Target, a DUF2255 family protein from Actinomycetes: MSGWTEEQLDGIGGTGEIRITSRGDDGELRRSRIIWVVREGDELYVRSVNGSGAAWYRGTRDHLAGHVSADGVEADVAFEDADDSLDDRIDAAYRAKYGAGSAAVDQITSPDARATTMRLVPDPA

Starting binder, a 125-residue nanobody: QVQLVESGGGLVQPGGSLRLSCAASGFIFILSRMNWVRQPPGKGLEWVSDIGSFGRFITYADSVEGRFTIIRDNDKKMVYLQMTSLKTEDTAVYYCARGDAEAEVTPGSMDFDYEGQGTQVTVSS

A model of the two together, with the target as the first chain:
Amino acid sequence: MSGWTEEQLDGIGGTGEIRITSRGDDGELRRSRIIWVVREGDELYVRSVNGSGAAWYRGTRDHLAGHVSADGVEADVAFEDADDSLDDRIDAAYRAKYGAGSAAVDQITSPDARATTMRLVPDPA
Amino acid sequence: QVQLVESGGGLVQPGGSLRLSCAASGFIFILSRMNWVRQPPGKGLEWVSDIGSFGRFITYADSVEGRFTIIRDNDKKMVYLQMTSLKTEDTAVYYCARGDAEAEVTPGSMDFDYEGQGTQVTVSS
Repeated sequence: MSGWTEEQLDGIGGTGEIRITSRGDDGELRRSRIIWVVREGDELYVRSVNGSGAAWYRGTRDHLAGHVSADGVEADVAFEDADDSLDDRIDAAYRAKYGAGSAAVDQITSPDARATTMRLVPDPA
Repeated sequence: QVQLVESGGGLVQPGGSLRLSCAASGFIFILSRMNWVRQPPGKGLEWVSDIGSFGRFITYADSVEGRFTIIRDNDKKMVYLQMTSLKTEDTAVYYCARGDAEAEVTPGSMDFDYEGQGTQVTVSS
């Protein structure tokens, strides 16, 4: 099965923050970051609030592979750039989860943050 | 303007307790990891604890683990350090410090961009 399990969606998608990391050339996990995550449909999406210059985002570019965890639920993932056509739906997911009208949500729905939108694709078991 | 204002320090006997407060303003508080650091007399800065945006992903220096508790209140934009079982080696100026929203999650990291003016804690018989 190529999608998320219900346990993963509930645990990872339902928490306020996740731990995310990317894999390096040696296959080892890099240092992790704590970031926001949103669920849209049965998919999980992330953005960098600091835009494409952020070190963790740039780290994903080498192999597009990494790991996420939250509340004891973990997954190896691939990172896949999201289609720009999803930007408004993903913006709405951030507003619904973290509060419309907050300065934090304004920043993660900004053009610089939108440009970093990636779908988290769970690796096959 | 970013402001971090620490308070709650004082003179206390060994075994005593204090609660430090940090009032934050001028930035998007929920996007920052918050830290306590301290400077003992005649020494450099020493990391004490950090806490993630939603009150999770908490770490402590070995020297204070089990005795100190870091707490954040996002509604009031406050960070607290509840200190118990105080020792003379806890004597220091304590600073509240802001980390980058997407900073590396490495215990003991001193990678922060703002700190307050500090509050003095003196533990002495």

The target site combines a strand bearing R33, I34 and I35, a hydrophobic patch around W36 and V49, and charged loop residues such as E17, R31 and D71. Numbering runs sequentially along each chain, not by an antibody scheme. All structures and changes in binding here are computed, not measured.

## Mutant 1: A101M

Q: Binder A101 only grazes target I34. After A101M, how well does the nanobody bind?

A: Probably far better than before, and this mutant becomes the baseline. M101 rests against target W36 and V49, while binder E102 stops packing against target N50. The longer side chain likely covers hydrophobic surface that alanine cannot reach.

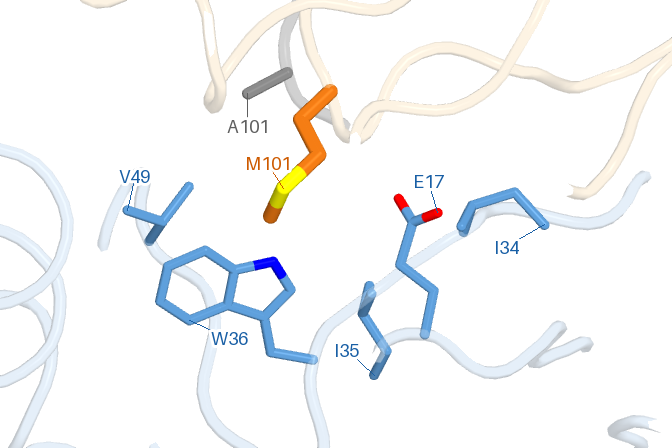
A101M near target W36 and V49, with the old side chain gray, the new one orange and target residues blue. Here and below, any dashes link polar atoms that lie close in one sampled model; a bond that most other predictions lack is treated as absent in the text.

## Mutant 2: L31I+F54H+E104T

Q: Binder L31 touches target W36, V49 and A104; F54 meets target E17, W36 and Y98; E104 forms a salt bridge with target R31. Does L31I+F54H+E104T reduce affinity?

A: Yes, predicted affinity drops sharply, so the baseline stays. No reliable bound structure emerges. Disturbed packing around target W36 and the loss of a negative charge could both contribute.

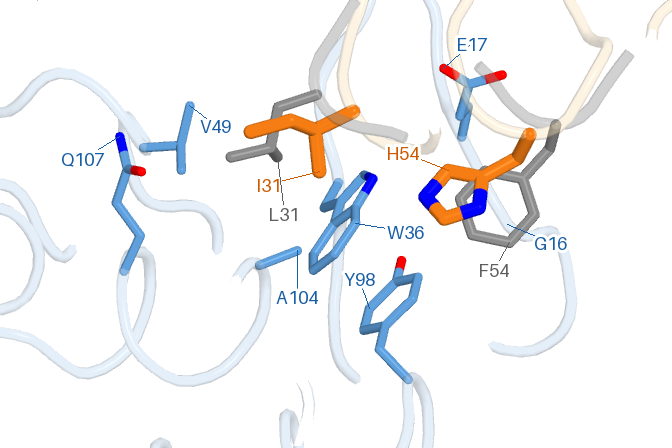
L31I and F54H laid onto the earlier design's pose, near target E17, W36 and V49.

## Mutant 3: V105I

Q: Binder V105 lies against target R33 and I34, and its backbone hydrogen-bonds to that of target S32. How does V105I change predicted affinity?

A: It holds about steady, and valine stays. Isoleucine makes the same contacts, so its extra carbon seems to add little.

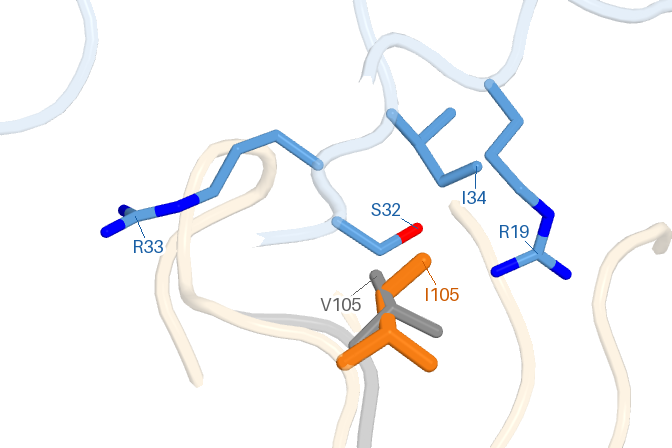
V105I beside target S32, R33 and I34.

## Mutant 4: R56D+F57Y+E102Y

Q: Binder R56 bonds with target T15 and D71, F57 covers target E17 through R19 and I34, and E102 hydrogen-bonds to target S48, N50 and W56. Could R56D+F57Y+E102Y weaken the interaction?

A: Yes, it likely weakens it greatly, and the mutant is dropped. Its placement is uncertain. Aspartate may repel target D71, and tyrosine may not fit the glutamate's hydrogen-bond network, but neither effect is isolated.

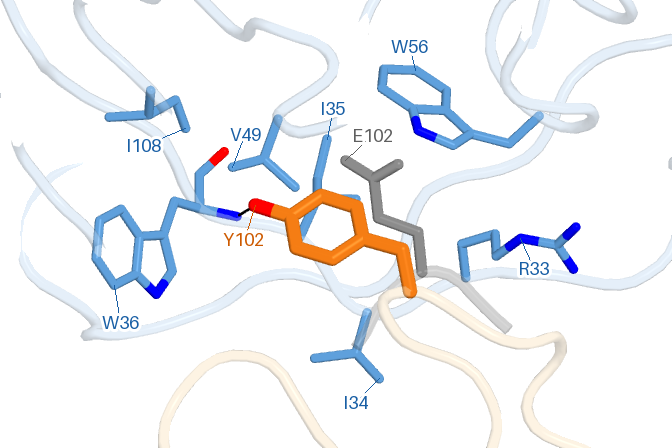
E102Y among target R33, I35, V49 and W56.

## Mutant 5: L31I+S53L

Q: Binder L31 sits on the target's W36 patch, and S53 hydrogen-bonds to target E17 through both backbone and side chain. How well does the nanobody bind after L31I+S53L?

A: Probably far less well, so neither mutation is kept. There is no dependable model of the complex. Leucine lacks serine's hydroxyl, and isoleucine branches closer to the backbone than leucine; either change might spoil the fit.

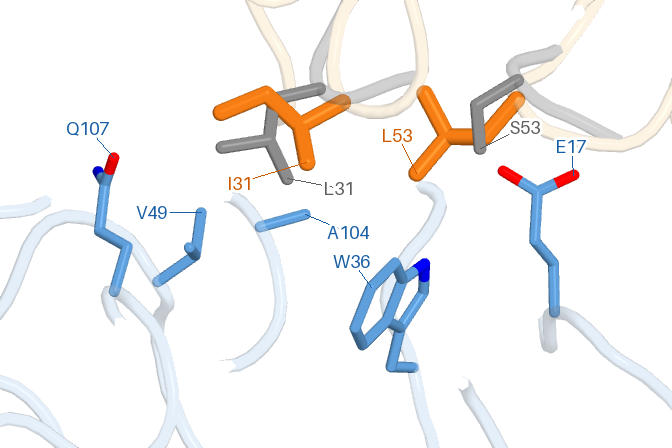
L31I and S53L laid onto the earlier design's pose, near target E17, W36 and V49.

## Mutant 6: R33V

Q: The binder's own R33 makes only glancing contact with target I34. Does R33V reduce affinity?

A: Yes, it is predicted to, and arginine stays. Valine touches target I34 just as lightly, so direct contacts do not explain the loss. The effect may be indirect: binder E102 loses its packing against target I35, while binder R56 gains contact with target E17.

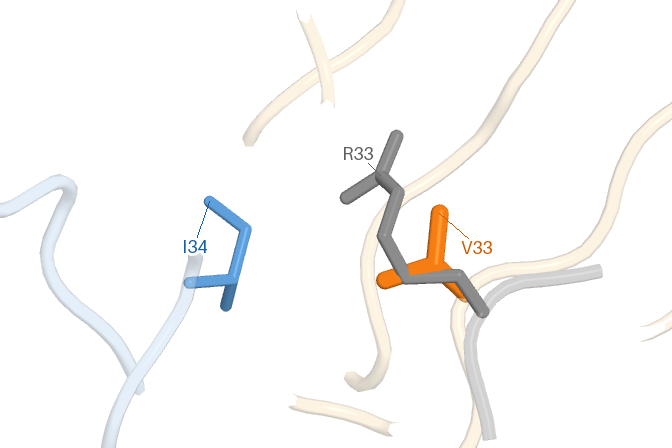
R33V next to target I34.

## Mutant 7: G52Y+A103S+E104D

Q: Binder G52 brushes target E17, A103 brushes target S32 and R33, and E104 lies along target R31 and R33, pairing with the former. What happens to predicted affinity with G52Y+A103S+E104D?

A: It rises, and all three mutations enter the baseline. Y52 packs against target I34, S103 stays peripheral, and D104 keeps the salt bridge. Binder R56 and T106 gain hydrogen bonds to target E17 and R31 respectively, while binder S53 loses one to E17. Filling space beside target I34 may help, though the credit cannot be divided.

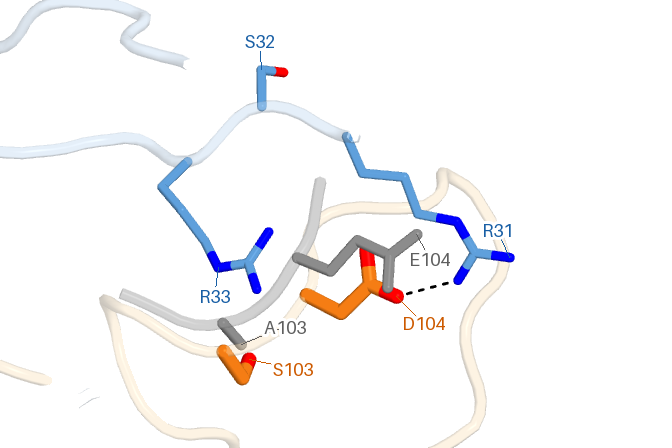
E104D and A103S beside target R31, S32 and R33.

## Mutant 8: Y52M

Q: Binder Y52 leans on target I34. Could Y52M weaken the interaction?

A: Unlikely; predicted binding stays similar, and tyrosine is retained. Methionine also reaches target I34, suggesting that this contact needs no aromatic ring. Binder S53 regains a hydrogen bond to target E17 as binder R56 loses one.

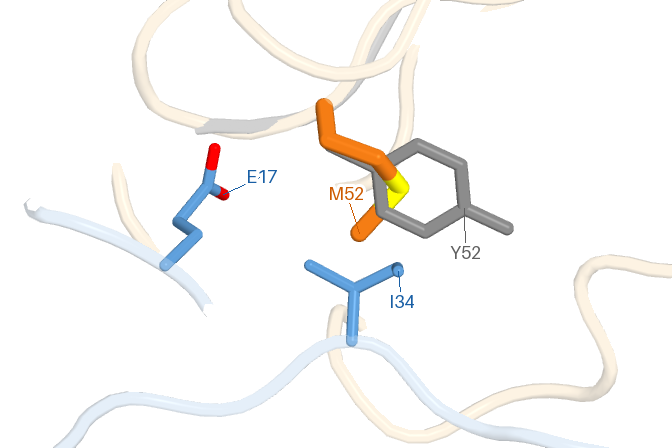
Y52M near target E17 and I34.

## Mutant 9: L31H+F57V+V105N

Q: Binder L31 contacts target W36, V49, A104 and Q107, F57 spans target E17 through R19 and I34, and V105 lines target S32 through I34. After L31H+F57V+V105N, how well does the nanobody bind?

A: Probably much less well, leaving the baseline unchanged. The binder cannot be placed with confidence. Shrinking one hydrophobic side chain and making two others polar plausibly removes too much packing.

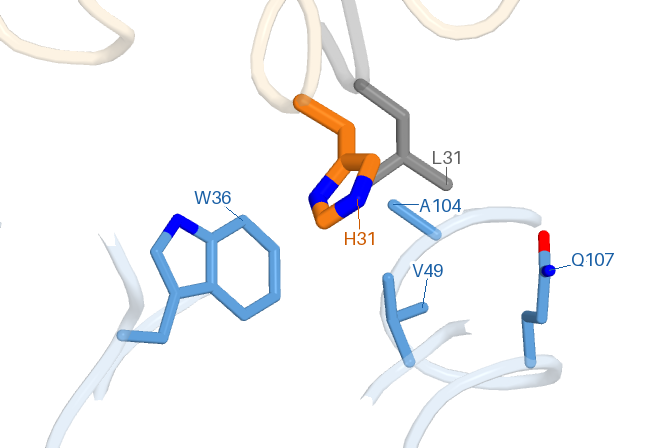
L31H facing target W36, V49, A104 and Q107.

## Mutant 10: R56K+T106D

Q: Binder R56 engages target T15, E17 and D71, and T106 hydrogen-bonds to target R31. Does R56K+T106D reduce affinity?

A: No, computed affinity is left about as it is, and the pair is not adopted. K56 keeps the salt bridge to target D71 but loses T15, D106 forms a salt bridge with target R31, and binder M101 loses target V49. Gains and losses may cancel, or each may be small.

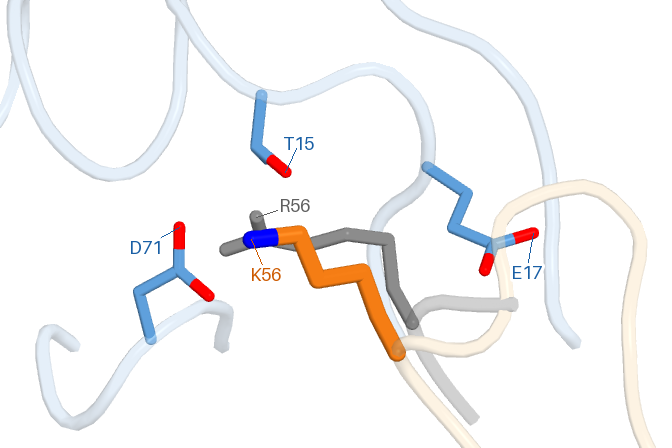
R56K near target T15, E17 and D71.

## Mutant 11: I28V+F54T+V105K

Q: Binder I28 touches target A103 and A104, F54 covers target G16, E17, W36 and Y98, and V105 lines target S32 through I34. How does predicted affinity respond to I28V+F54T+V105K?

A: It falls steeply, and the baseline stands. V28 keeps its contacts, T54 retains only target E17, and K105 finds no stable partner. Binder T106 also loses its bond to target R31. Lost packing and a positive charge near the target's arginines are plausible causes.

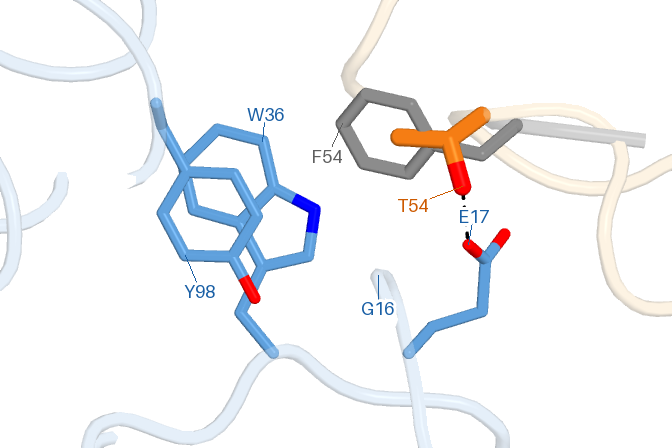
F54T beside target G16, E17, W36 and Y98.

## Mutant 12: R56K

Q: Binder R56 hydrogen-bonds to target T15 and E17 and pairs with target D71. Could R56K alone weaken the interaction?

A: Unlikely; binding is expected to stay similar, and the baseline is unchanged. Lysine preserves the contacts with target E17 and D71, so the missing T15 bond appears to matter little.

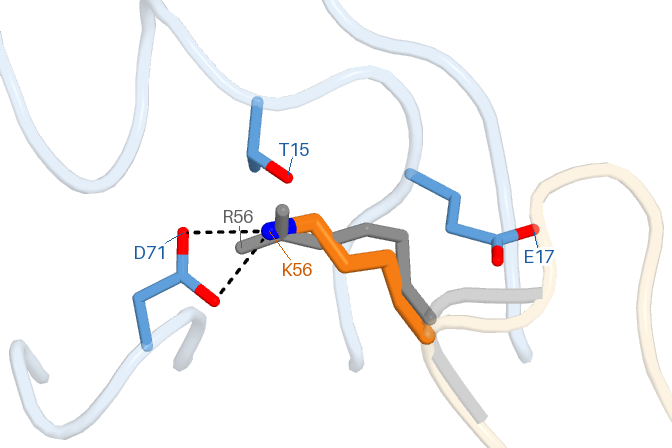
R56K alongside target T15, E17 and D71.

## Mutant 13: F54A+F57K

Q: Binder F54 and F57 both touch target E17, with the first reaching target W36 and Y98 and the second target R19 and I34. How well does the nanobody bind after F54A+F57K?

A: Probably far less well, and the mutant is set aside without a trustworthy bound structure. Removing both rings likely costs packing, and lysine may be repelled by target R19.

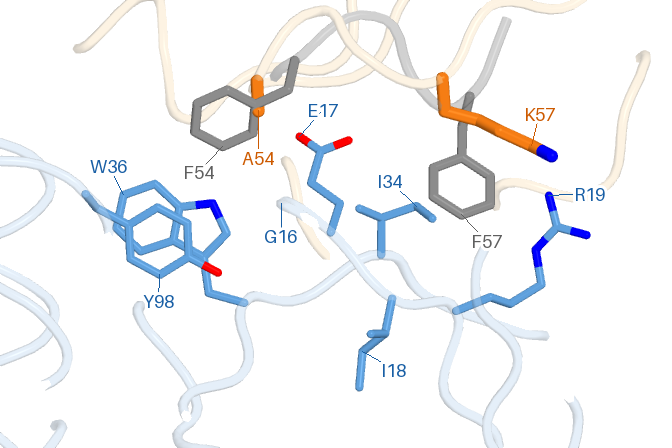
F54A and F57K near target E17, R19, I34 and W36.

## Mutant 14: R56K+D104E+F112Y

Q: Binder R56 contacts target T15, E17 and D71, D104 pairs with target R31, and F112 has no lasting target contact. Does R56K+D104E+F112Y reduce affinity?

A: No, it raises predicted affinity, giving a new baseline. The restored E104 keeps its salt bridge and adds packing against target R33. K56 holds only target E17, Y112 still has no steady partner, and binder T106 loses its bond to target R31. Glutamate's longer reach may help, since R56K alone is neutral, but an indirect effect of Y112 is also possible.

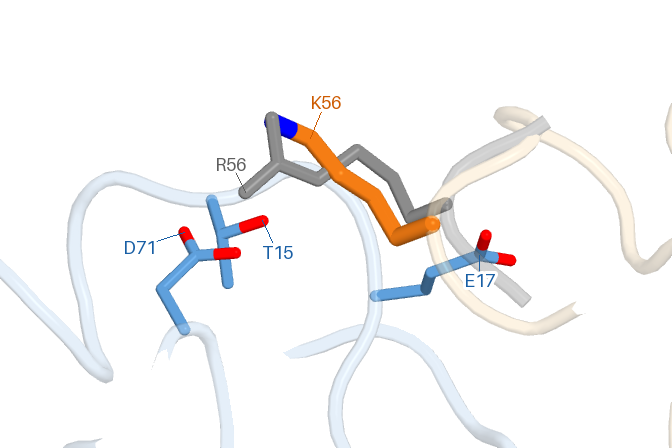
R56K with target T15, E17 and D71.

## Mutant 15: I28T+K56G+E104D

Q: Binder I28 rests on target A103 and A104, K56 on target E17, and E104 on target R31 and R33. Could I28T+K56G+E104D weaken the interaction?

A: Yes, a large weakening is predicted, so none is kept. T28 touches the same alanines, G56 keeps only its backbone hydrogen bond, and D104 loses target R33. Aspartate at 104 is tolerated in mutant 7, so suspicion leans toward polar threonine or flexible glycine, without singling out either.

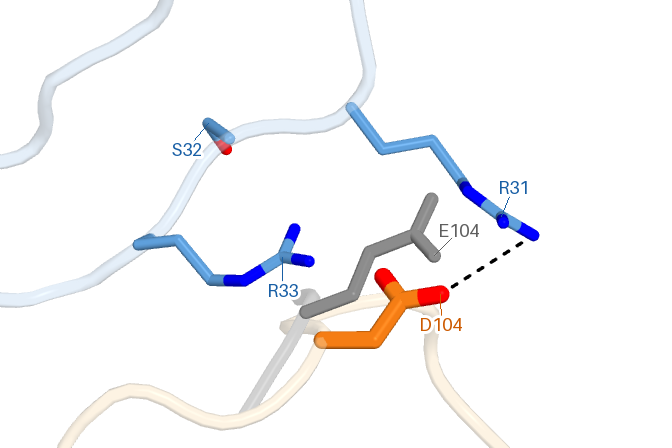
E104D beside target R31, S32 and R33.

## Mutant 16: F54V+T106D

Q: Binder F54 covers target G16, E17, W36 and Y98, while T106 now has no consistent target contact. After F54V+T106D, how well does the nanobody bind?

A: Probably better, and both mutations join the baseline. V54 keeps target G16 and E17, and D106 forms a salt bridge with target R31. Binder S53 and F57 gain hydrogen bonds to target W36 and E17 respectively, and M101 trades target V49 for I35. Both the charge pair and the repacking may help, although T106D brings no clear gain in mutant 10.

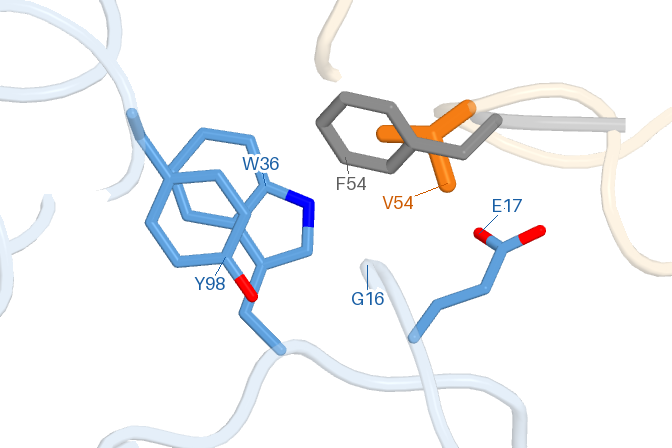
F54V near target G16, E17, W36 and Y98.

## Mutant 17: F57M+S103Y+V105N

Q: Binder F57 lies across target E17 through R19 and I34, S103 skims target S32 and R33, and V105 follows target S32 through I34. What does F57M+S103Y+V105N do to predicted affinity?

A: It falls sharply, and the baseline is retained. No convincing binding arrangement is found. The lost ring, the added bulk at 103 and the polar residue at 105 could each be responsible.

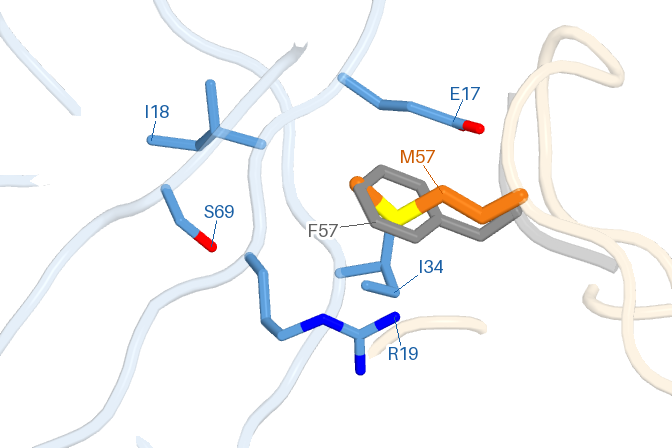
F57M beside target E17, I18, R19 and I34.

## The resulting design

The best design overall is mutant 16: QVQLVESGGGLVQPGGSLRLSCAASGFIFILSRMNWVRQPPGKGLEWVSDIYSVGKFITYADSVEGRFTIIRDNDKKMVYLQMTSLKTEDTAVYYCARGDMESEVDPGSMDYDYEGQGTQVTVSS

It carries G52Y+F54V+R56K+A101M+A103S+T106D+F112Y and is predicted to bind far better than the start, with a confidently modelled interface.

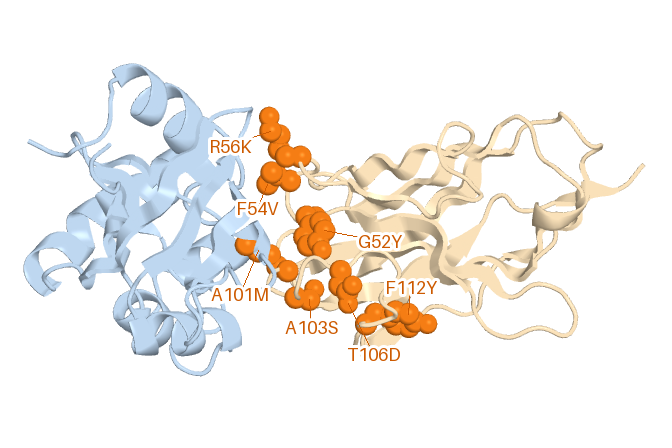
The whole final complex, with the target pale blue, the binder pale orange and side chains that differ from the start as orange spheres.

## What this target wants

The predictions favor hydrophobic cover for the target's I34, I35, W36 and V49. Methionine at binder position 101 is the only gain traced to a single mutation. Binder L31, F57 and V105 supply further packing, and I28 meets the target's helical alanines. Position 105 also accepts isoleucine, position 52 takes tyrosine or methionine, and position 54 need not be aromatic, at least alongside D106.

Around this core, the predictions favor complementary polar groups. Binder E102 hydrogen-bonds to target S48, N50 and W56, acidic residues at 104 and 106 face target R31, and lysine or arginine at 56 can pair with target D71. The binder's backbone at 53, 54, 56 and 57 holds target E17.

The predictions argue against replacing binder R33 with valine, despite its slight contact. They also discourage changing binder I28, L31, F57 or E102, putting leucine at 53, removing the positive charge at 56, or making 105 polar, though these warnings rest only on mutants with several mutations at once.